The target was the 23S rRNA (pseudouridine(1915)-N(3))-methyltransferase RlmH from Anthocerotibacteraceae.

Target sequence: MWQILALGNLTPQSLYGPASQEYLKRIQRYRTCELIELKPSRGSSVNLALRQEAQRLLPYLRPAREIVVLDERGAMFTTLRLSQWLGERAELTFVLGSAWGLAPEVKALAQHQLALSTFTLPHELARVVLLEQLYRALSLQAGHPYHHA

Starting minibinder: QSAFEKALAKAQARADAAEESGEEVDEEELEELEEELEEAMEEDPAVQRVLMFMVLYRLFEKVFKNKEEYDAWFDRLDARLLKRALRREAANQ

Predicted complex (target, then binder):
């Protein structure tokens, strides 16, 4: 089972909403996957906002699932490598930060850090890119993933 | 400005015009924009695939009126993008 924890809602008028739902629907053809949208903080400072968001995230981070944070400093995989890496792991929670980023105490709980791009993405785009990458990797697994060894 | 940025800007401008005028976009025009974007793809293909899908989705709403047509369109596009991803990774090994 996979969970995706995201901070902030996507408005129906934005392109991110329809795109996220399409890729999530397609992921769910292969695997139980939940997208959990949590309210972002409206705090007056970065530190307050991150603490409030950590409080909303932490209840979801205590199950036995491995925790993957999305961070530009993380490992960046090709589609084939990501497909192999995901194939070795059944229980994952992916954590996307808000526009404020992600609290250090949340990052400290993660077993893995993944990067979605060589550069920092706006948080709404990062959500869609994560979903597309996961869908793409599952598509390869279902279609007899290409083997280069 | 990269070739992909030029193709994306063209598709965005077409979507903007269609939304302002309320005019329909024909299927052939949508397919031409898809092909231009695919041919222009170079770097960070996941980001480019997402940006391409998002802009084409705006145009799709001016072409197709039901879920069956939408699903067929997505499946064709997705099959081409998967094939491209596999070829790109083979070339990089």
């Amino acid at each position: 089972m996979w969970q995706i924890l995201a901070l902030g809602n996507l408005t129906p008028q934005s392109l991110y909403g329809p795109a996220s739902q399409e890729y999530l629907k397609r992921i769910q053809r292969y695997r139980t996957c939940e997208l959990i949208e949590l309210k972002p903080s409206r705090g007056s400072s970065v530190n307050l906002a991150l603490r409030q968001e950590a409080q909303r995230l932490l209840p979801y981070l205590r199950p036995a699932r491995e925790i993957v944070v999305l961070d530009e400093r993380g490992a960046m995989f090709t589609t084939l490598r990501l497909s192999q890496w995901l194939g070795e792991r059944a229980e994952l929670t992916f954590v996307l930060g808000s526009a404020w980023g992600l609290a250090p105490e949340v990052k400290a709980l993660a077993q893995h850090q993944l990067a979605l791009s060589t550069f920092t993405l706006p948080h709404e785009l990062a959500r869609v890119v994560l979903l597309e990458q996961l869908y793409r990797a599952l598509s390869l697994q279902a279609g007899h993933p290409y083997h280069h060894a | 400005q990269s070739a992909f940025e030029k193709a994306l800007a063209k598709a965005q401008a077409r979507a903007d015009a269609a939304e302002e005028s309320g005019e329909e976009v024909d299927e052939e025009e949508l397919e031409e924009l898809e092909e231009e974007l695919e041919e222009a793809m170079e770097e960070d293909p996941a980001v480019q695939r997402v940006l391409m899908f998002m802009v084409l989705y705006r145009l799709f709403e001016k072409v197709f009126k039901n879920k069956e047509e939408y699903d067929a369109w997505f499946d064709r596009l997705d099959a081409r993008l998967l094939k491209r991803a596999l070829r790109r990774e083979a070339a990089n090994q």

All structures and outcomes here were computed rather than measured, so real binding may differ.

The first step changed the binder's glutamate 20 to alanine, leucine 82 to methionine and lysine 83 to alanine, and was predicted to enhance affinity. Leu82, on helix 4, had rested against the target's Arg136, and the longer, flexible methionine also reached Ser139 and Leu140. That may explain the gain, though the other mutations, both out of contact, could have contributed. This variant became the parent.

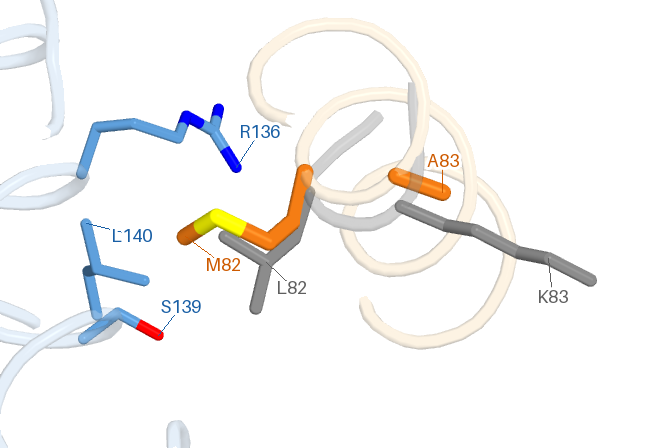
Leucine 82 to methionine and lysine 83 to alanine near target Arg136, Ser139 and Leu140, with old side chains gray, new ones orange and target residues blue. These views use one predicted model apiece and draw its polar contacts as dashes; only those that persist from model to model count as bonds in the text.

Next came aspartate 44 to glutamate, phenylalanine 53 to arginine and methionine 82 to glutamine, a variant expected to bind far worse than the parent. Phe53, on helix 3, had covered the target's Ala19, Glu22 and Tyr23. Arginine kept only Tyr23 and brought a positive charge near target Arg26. Gln82 hydrogen-bonded to target Arg136 but let go of Ser139 and Leu140. Both sites seemed to prefer nonpolar packing.

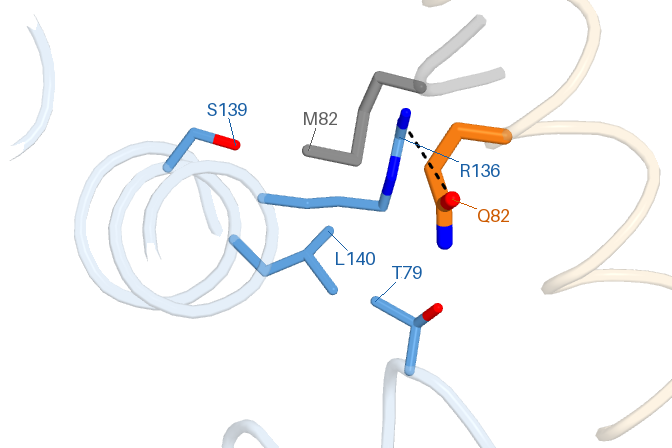
Methionine 82 to glutamine, with target Thr79, Arg136, Ser139 and Leu140.

With valine 50 to alanine, phenylalanine 53 to tyrosine, phenylalanine 74 to tryptophan and glutamate 89 to glutamine, the predicted hold on the target was much looser than the parent's. No reliable bound arrangement emerged. Val50 had sat against the target's Val128, Val129 and Glu132, and Phe74 against Glu22, Tyr23 and Arg26. Shrinking the valine while enlarging the rings may have spoiled the fit.

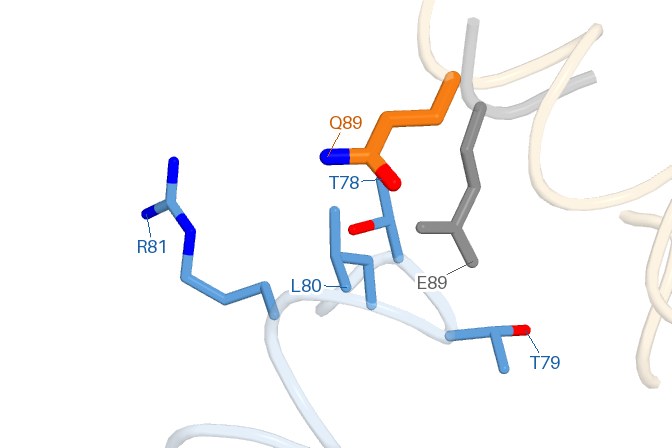
Glutamate 89 to glutamine, with target Thr78, Thr79, Leu80 and Arg81.

For tyrosine 57 to histidine, aspartate 75 to glutamate and glutamate 89 to lysine, computed binding was essentially unaltered, and the parent stayed. Glu75 preserved the salt bridge to target Arg26, while the smaller His57 only grazed target Pro18. Lys89 gave up the glutamate's packing and hydrogen bonds around target Thr78, Thr79 and Leu80, suggesting that those contacts were dispensable.

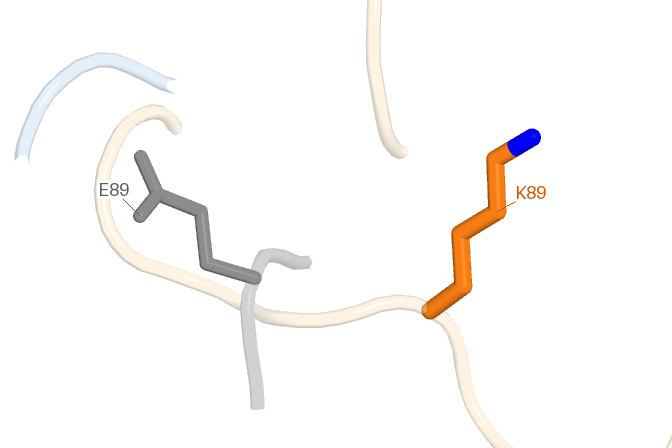
Glutamate 89 to lysine, with the old binder laid onto the new pose and no target residue near enough to draw.

The predicted affinity conferred by arginine 49 to histidine, phenylalanine 74 to valine, leucine 86 to phenylalanine and glutamate 89 to aspartate trailed far behind the parent's. The binder could not be placed with confidence. Arg49's salt bridge to target Glu132, Phe74's broad packing and Leu86's fit against target Leu140 were all at stake, so the cause remained open.

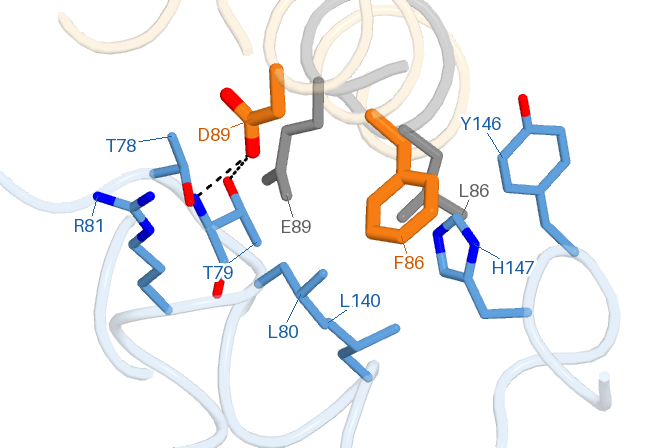
Glutamate 89 to aspartate and leucine 86 to phenylalanine, with target Thr79, Leu80, Leu140 and their neighbors.

In silico, affinity declined sharply with methionine 54 to leucine, phenylalanine 74 to tryptophan and aspartate 78 to lysine. The binding geometry was again uncertain. Met54 had lain against the target's Leu15 and Tyr16, while Asp78 had hydrogen-bonded to Tyr135 and paired with Arg136. A lysine facing that arginine would plausibly turn attraction into repulsion.

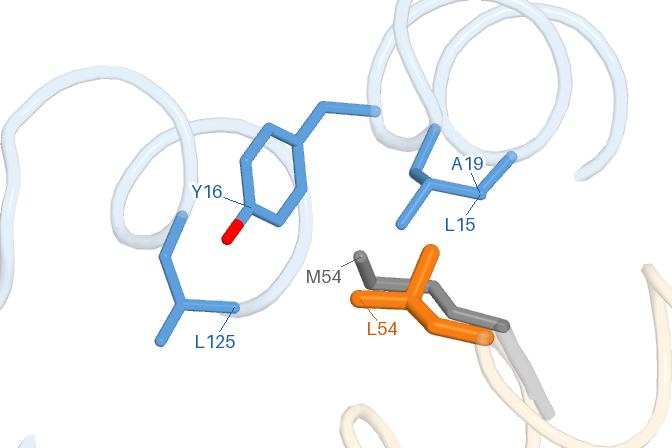
Methionine 54 to leucine, with target Leu15, Tyr16, Ala19 and Leu125.

Changing phenylalanine 74 to threonine, methionine 82 to isoleucine and glutamate 89 to alanine was predicted to reduce affinity greatly. Thr74 offered a hydrogen bond to target Arg26 in place of the ring's broad packing. The branched Ile82 left target Arg136 and Leu140, touching Ser139 and Pro145 instead. These looked costlier than trimming Glu89, whose replacement had been tolerated before.

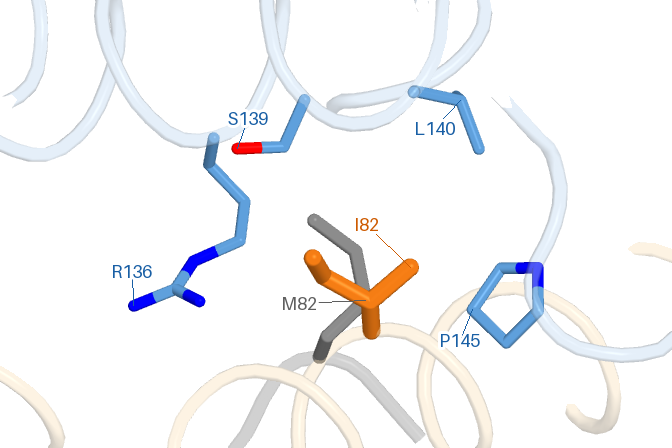
Methionine 82 to isoleucine, with target Arg136, Ser139, Leu140 and Pro145.

The variant with valine 63 to asparagine, phenylalanine 74 to lysine and aspartate 78 to arginine was expected to bind much worse, and it settled into no convincing position. Val63 had been out of contact. The other mutations put positive charges where the parent met the target's Arg26 and Arg136, a likely mismatch.

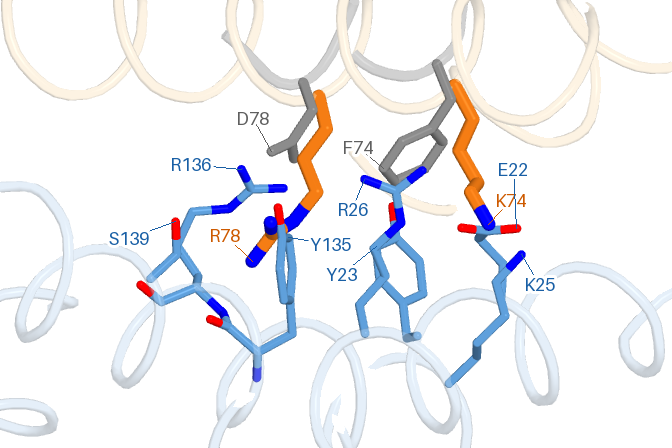
Phenylalanine 74 to lysine and aspartate 78 to arginine, laid onto the parent's pose near target Tyr23, Arg26, Tyr135 and Arg136.

Judged against the parent, alanine 46 to methionine, valine 50 to serine and tyrosine 70 to asparagine gave a far looser predicted hold. With no trustworthy complex to inspect, only the old contacts offered clues. Ala46 had fitted against the target's Gln133, and Tyr70 had hydrogen-bonded to Glu22. Ser50, small and polar, seemed a poor partner for the target's Val128 and Val129.

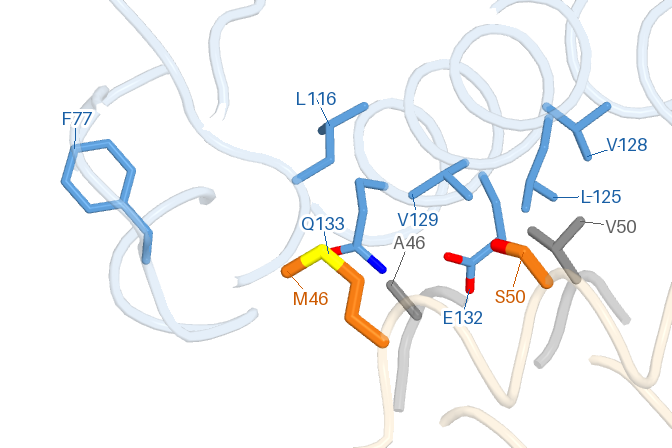
Valine 50 to serine and alanine 46 to methionine, with target Val128, Val129, Glu132 and Gln133 among the residues drawn.

Glutamate 61 to leucine, leucine 77 to phenylalanine, alanine 85 to asparagine and arginine 88 to tryptophan yielded tighter computed binding. Ala85 had only brushed the target's Thr79, whereas asparagine's amide hydrogen-bonded to it. The other new residues made no lasting target contact, but indirect effects could not be excluded. All four mutations were carried into the new parent.

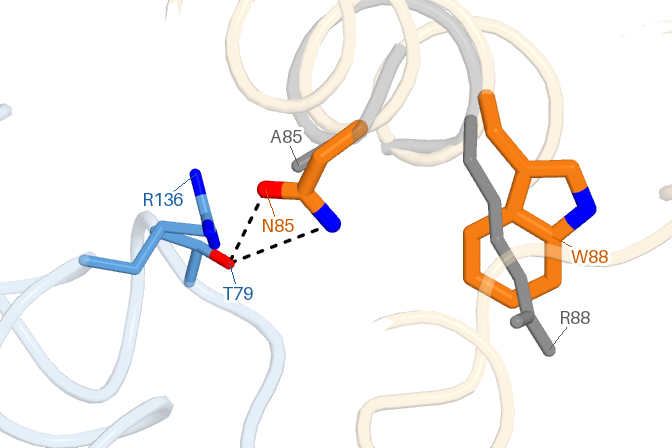
Alanine 85 to asparagine and arginine 88 to tryptophan, with target Thr79 and Arg136.

The expected affinity with alanine 46 to leucine, aspartate 75 to proline and methionine 82 to valine fell well short of this parent's. Leu46 added contact with target Val129, but Pro75 lost the salt bridge to Arg26 and Val82 no longer reached His144. Proline may also have distorted helix 4, since the binder's neighboring Phe74 came away from target Glu22 and Tyr23.

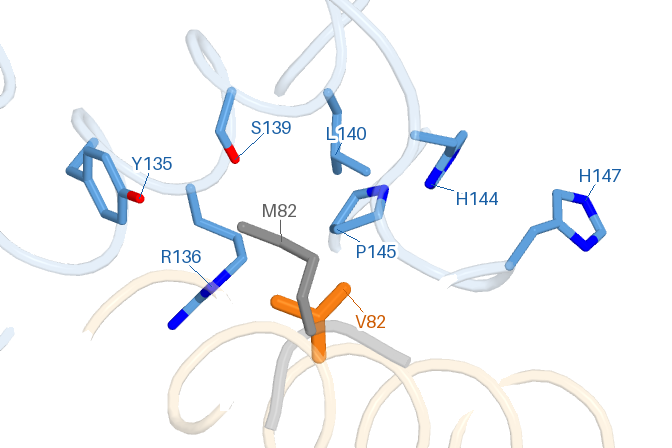
Methionine 82 to valine, with target Arg136, Leu140, His144 and nearby residues.

In silico, arginine 58 to lysine, phenylalanine 74 to valine and methionine 82 to glutamate lowered affinity steeply. Lys58 still touched the target's Leu15, but Val74 kept only Arg26, losing Glu22 and Tyr23. Glu82 traded methionine's packing for a salt bridge with target Arg136, which apparently could not make up for the lost surface.

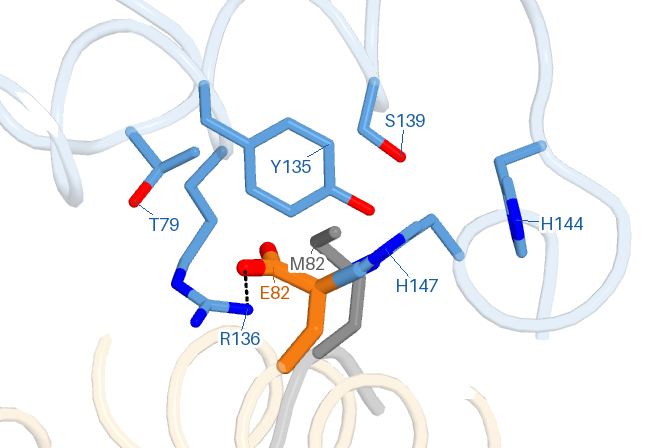
Methionine 82 to glutamate, with target residues including Arg136, Ser139 and His144.

The step combining arginine 58 to valine, aspartate 71 to glycine and alanine 83 to histidine was predicted to reduce affinity. Val58 stayed against target Leu15, while His83 lost the contact that alanine had made with target Tyr146 in this parent. Asp71 had no steady partner here, so the contacts explained little, though glycine may have made helix 4 less stable.

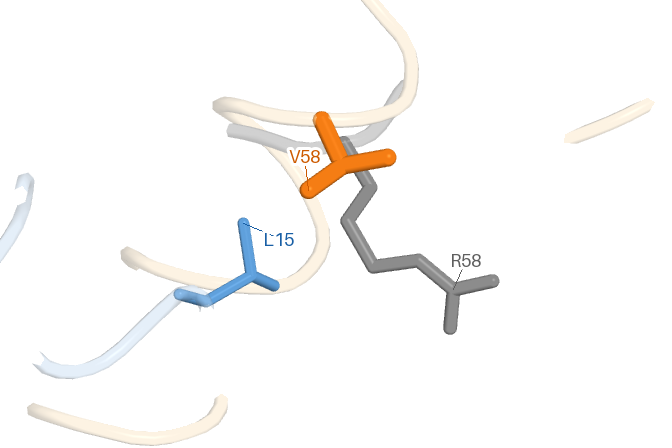
Arginine 58 to valine, with target Leu15.

The variant carrying glutamine 48 to methionine, phenylalanine 60 to methionine and tyrosine 70 to glutamine was predicted to bind better than the parent, and replaced it. None of the new side chains held a steady target contact. Tyr70's packing and hydrogen bond with target Glu22 disappeared, but the binder's Tyr57 took over both roles. That handover may have offset the loss, without clearly explaining the gain.

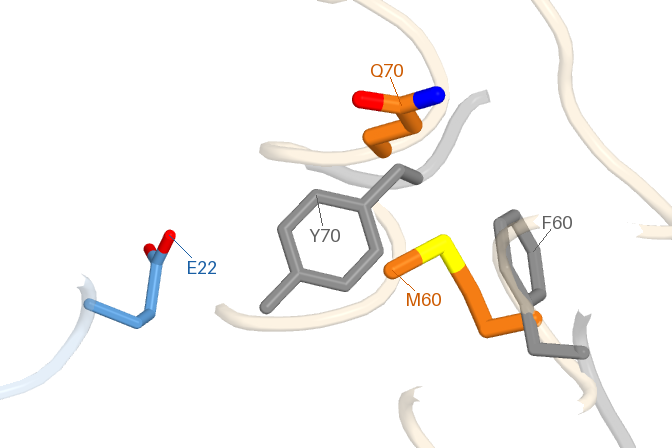
Tyrosine 70 to glutamine and phenylalanine 60 to methionine, with target Glu22.

Against the updated parent, leucine 51 to glutamine, lysine 67 to arginine and aspartate 71 to isoleucine left the modelled hold much looser. Gln51 lost leucine's nonpolar contact with target Leu125, and Ile71 could not form the salt bridge that Asp71 now made with target Arg26. Arg67 paired with target Glu22, but also sat near the positive Lys25 and Arg26, which may have cancelled the benefit.

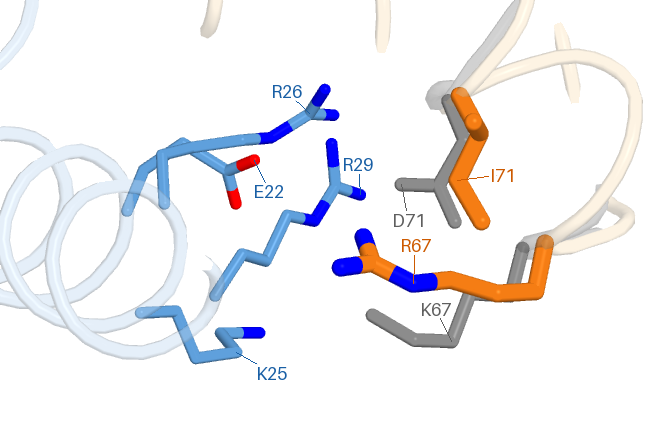
Lysine 67 to arginine and aspartate 71 to isoleucine, with target Glu22, Lys25, Arg26 and Arg29.

Much weaker binding was computed for valine 47 to leucine, aspartate 71 to tryptophan and aspartate 75 to tryptophan. Leu47 exchanged target Val129 for Phe119. Trp71 leaned on the target's Arg26 and Arg29, and Trp75 on His144, Pro145 and Tyr146. The salt bridges to Arg26 were gone, however, and added bulk seemed a poor substitute for complementary charge.

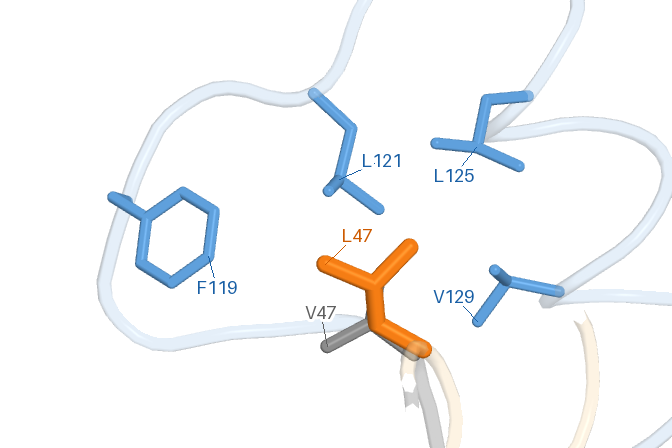
Valine 47 to leucine, with target Phe119, Leu121, Leu125 and Val129.

With valine 50 to leucine, phenylalanine 74 to lysine and asparagine 85 to valine, predicted affinity lagged far behind the parent's. Leu50 reached target Tyr23 but left Glu132. Lys74 formed a salt bridge with target Glu22 while abandoning Tyr23, Arg26 and Tyr135, and Val85 lost the hydrogen bond to Thr79. The binder's Tyr57 also lost its contacts, hinting at a wider disturbance.

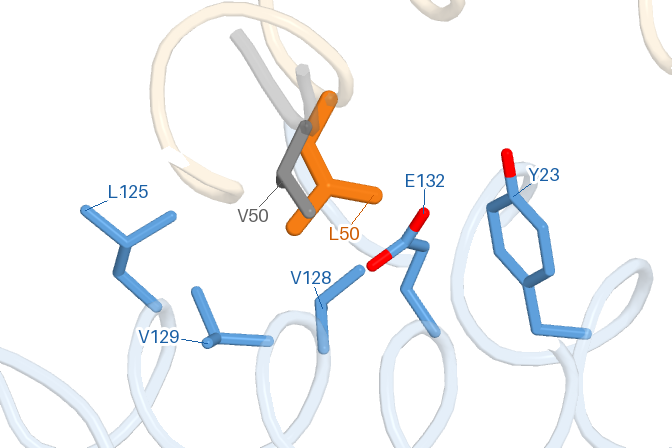
Valine 50 to leucine, with target Tyr23, Leu125, Val128, Val129 and Glu132.

In silico, leucine 51 to methionine, phenylalanine 53 to leucine and aspartate 78 to glutamate left affinity on par with the parent, which was retained. Met51 lost target Leu125, and Leu53 touched only Tyr23. Glu78 kept the salt bridge to target Arg136 and moved its hydrogen bond from Tyr135 to Tyr23, though it approached the negative Glu132. Preserving each side chain's chemical character may have kept the losses small.

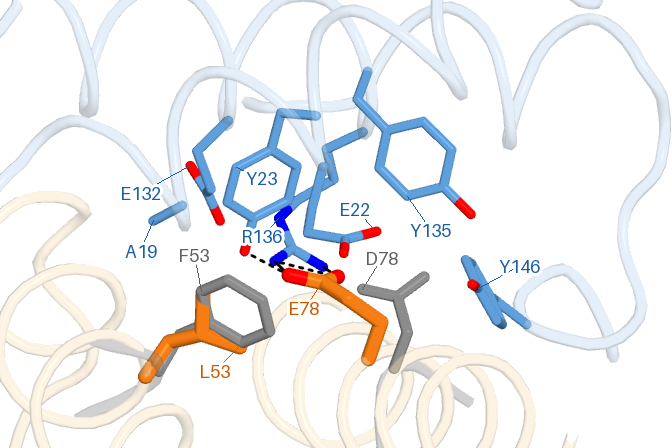
Aspartate 78 to glutamate and phenylalanine 53 to leucine, with target residues including Tyr23, Glu132, Tyr135 and Arg136.

The best design was therefore the variant that introduced Met48, Met60 and Gln70, which also inherited Ala20, Leu61, Phe77, Met82, Ala83, Asn85 and Trp88. It was predicted to bind far better than the start, with a confidently modelled interface.

Final sequence: QSAFEKALAKAQARADAAEASGEEVDEEELEELEEELEEAMEEDPAVMRVLMFMVLYRLMLKVFKNKEEQDAWFDRFDARLMARNLRWEAANQ

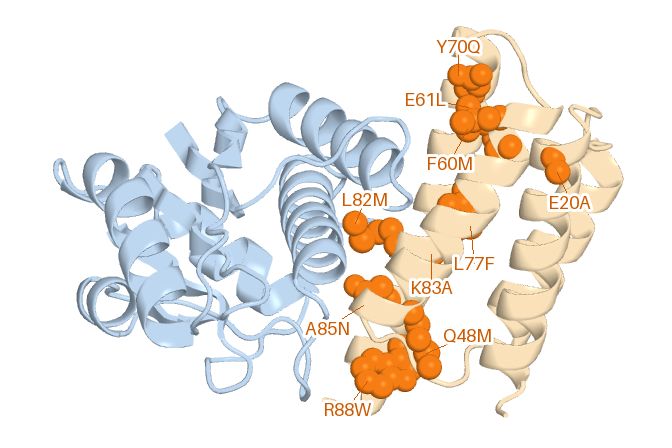
The final complex, with the target pale blue, the binder pale orange and side chains that differ from the start as orange spheres.

Mutations always came in groups, so lessons about single positions remain inferences. On the binder's helix 3, the predictions favored nonpolar side chains: Val47 and Val50 against the target's patch around Leu125, Val128 and Val129, Met54 against Leu15 and Tyr16, and phenylalanine or leucine at 53 against Tyr23. On helix 4, they favored Phe74 across target Glu22, Tyr23, Arg26 and Tyr135, and Met82 against Arg136 and Leu140. Every variant that replaced Phe74, Val50 or Met82 was predicted to fare far worse.

Around that packing, the predictions favored acidic residues at binder positions 71 and 75 for target Arg26 and at 78 for Arg136, with Asn85 hydrogen-bonding to Thr79. The binder's Tyr70 and Glu89 appeared replaceable. The changes to avoid were positive charges facing those target arginines, proline or glycine within helix 4, and polar or poorly fitting residues at the nonpolar sites, even when they offered a new hydrogen bond or salt bridge.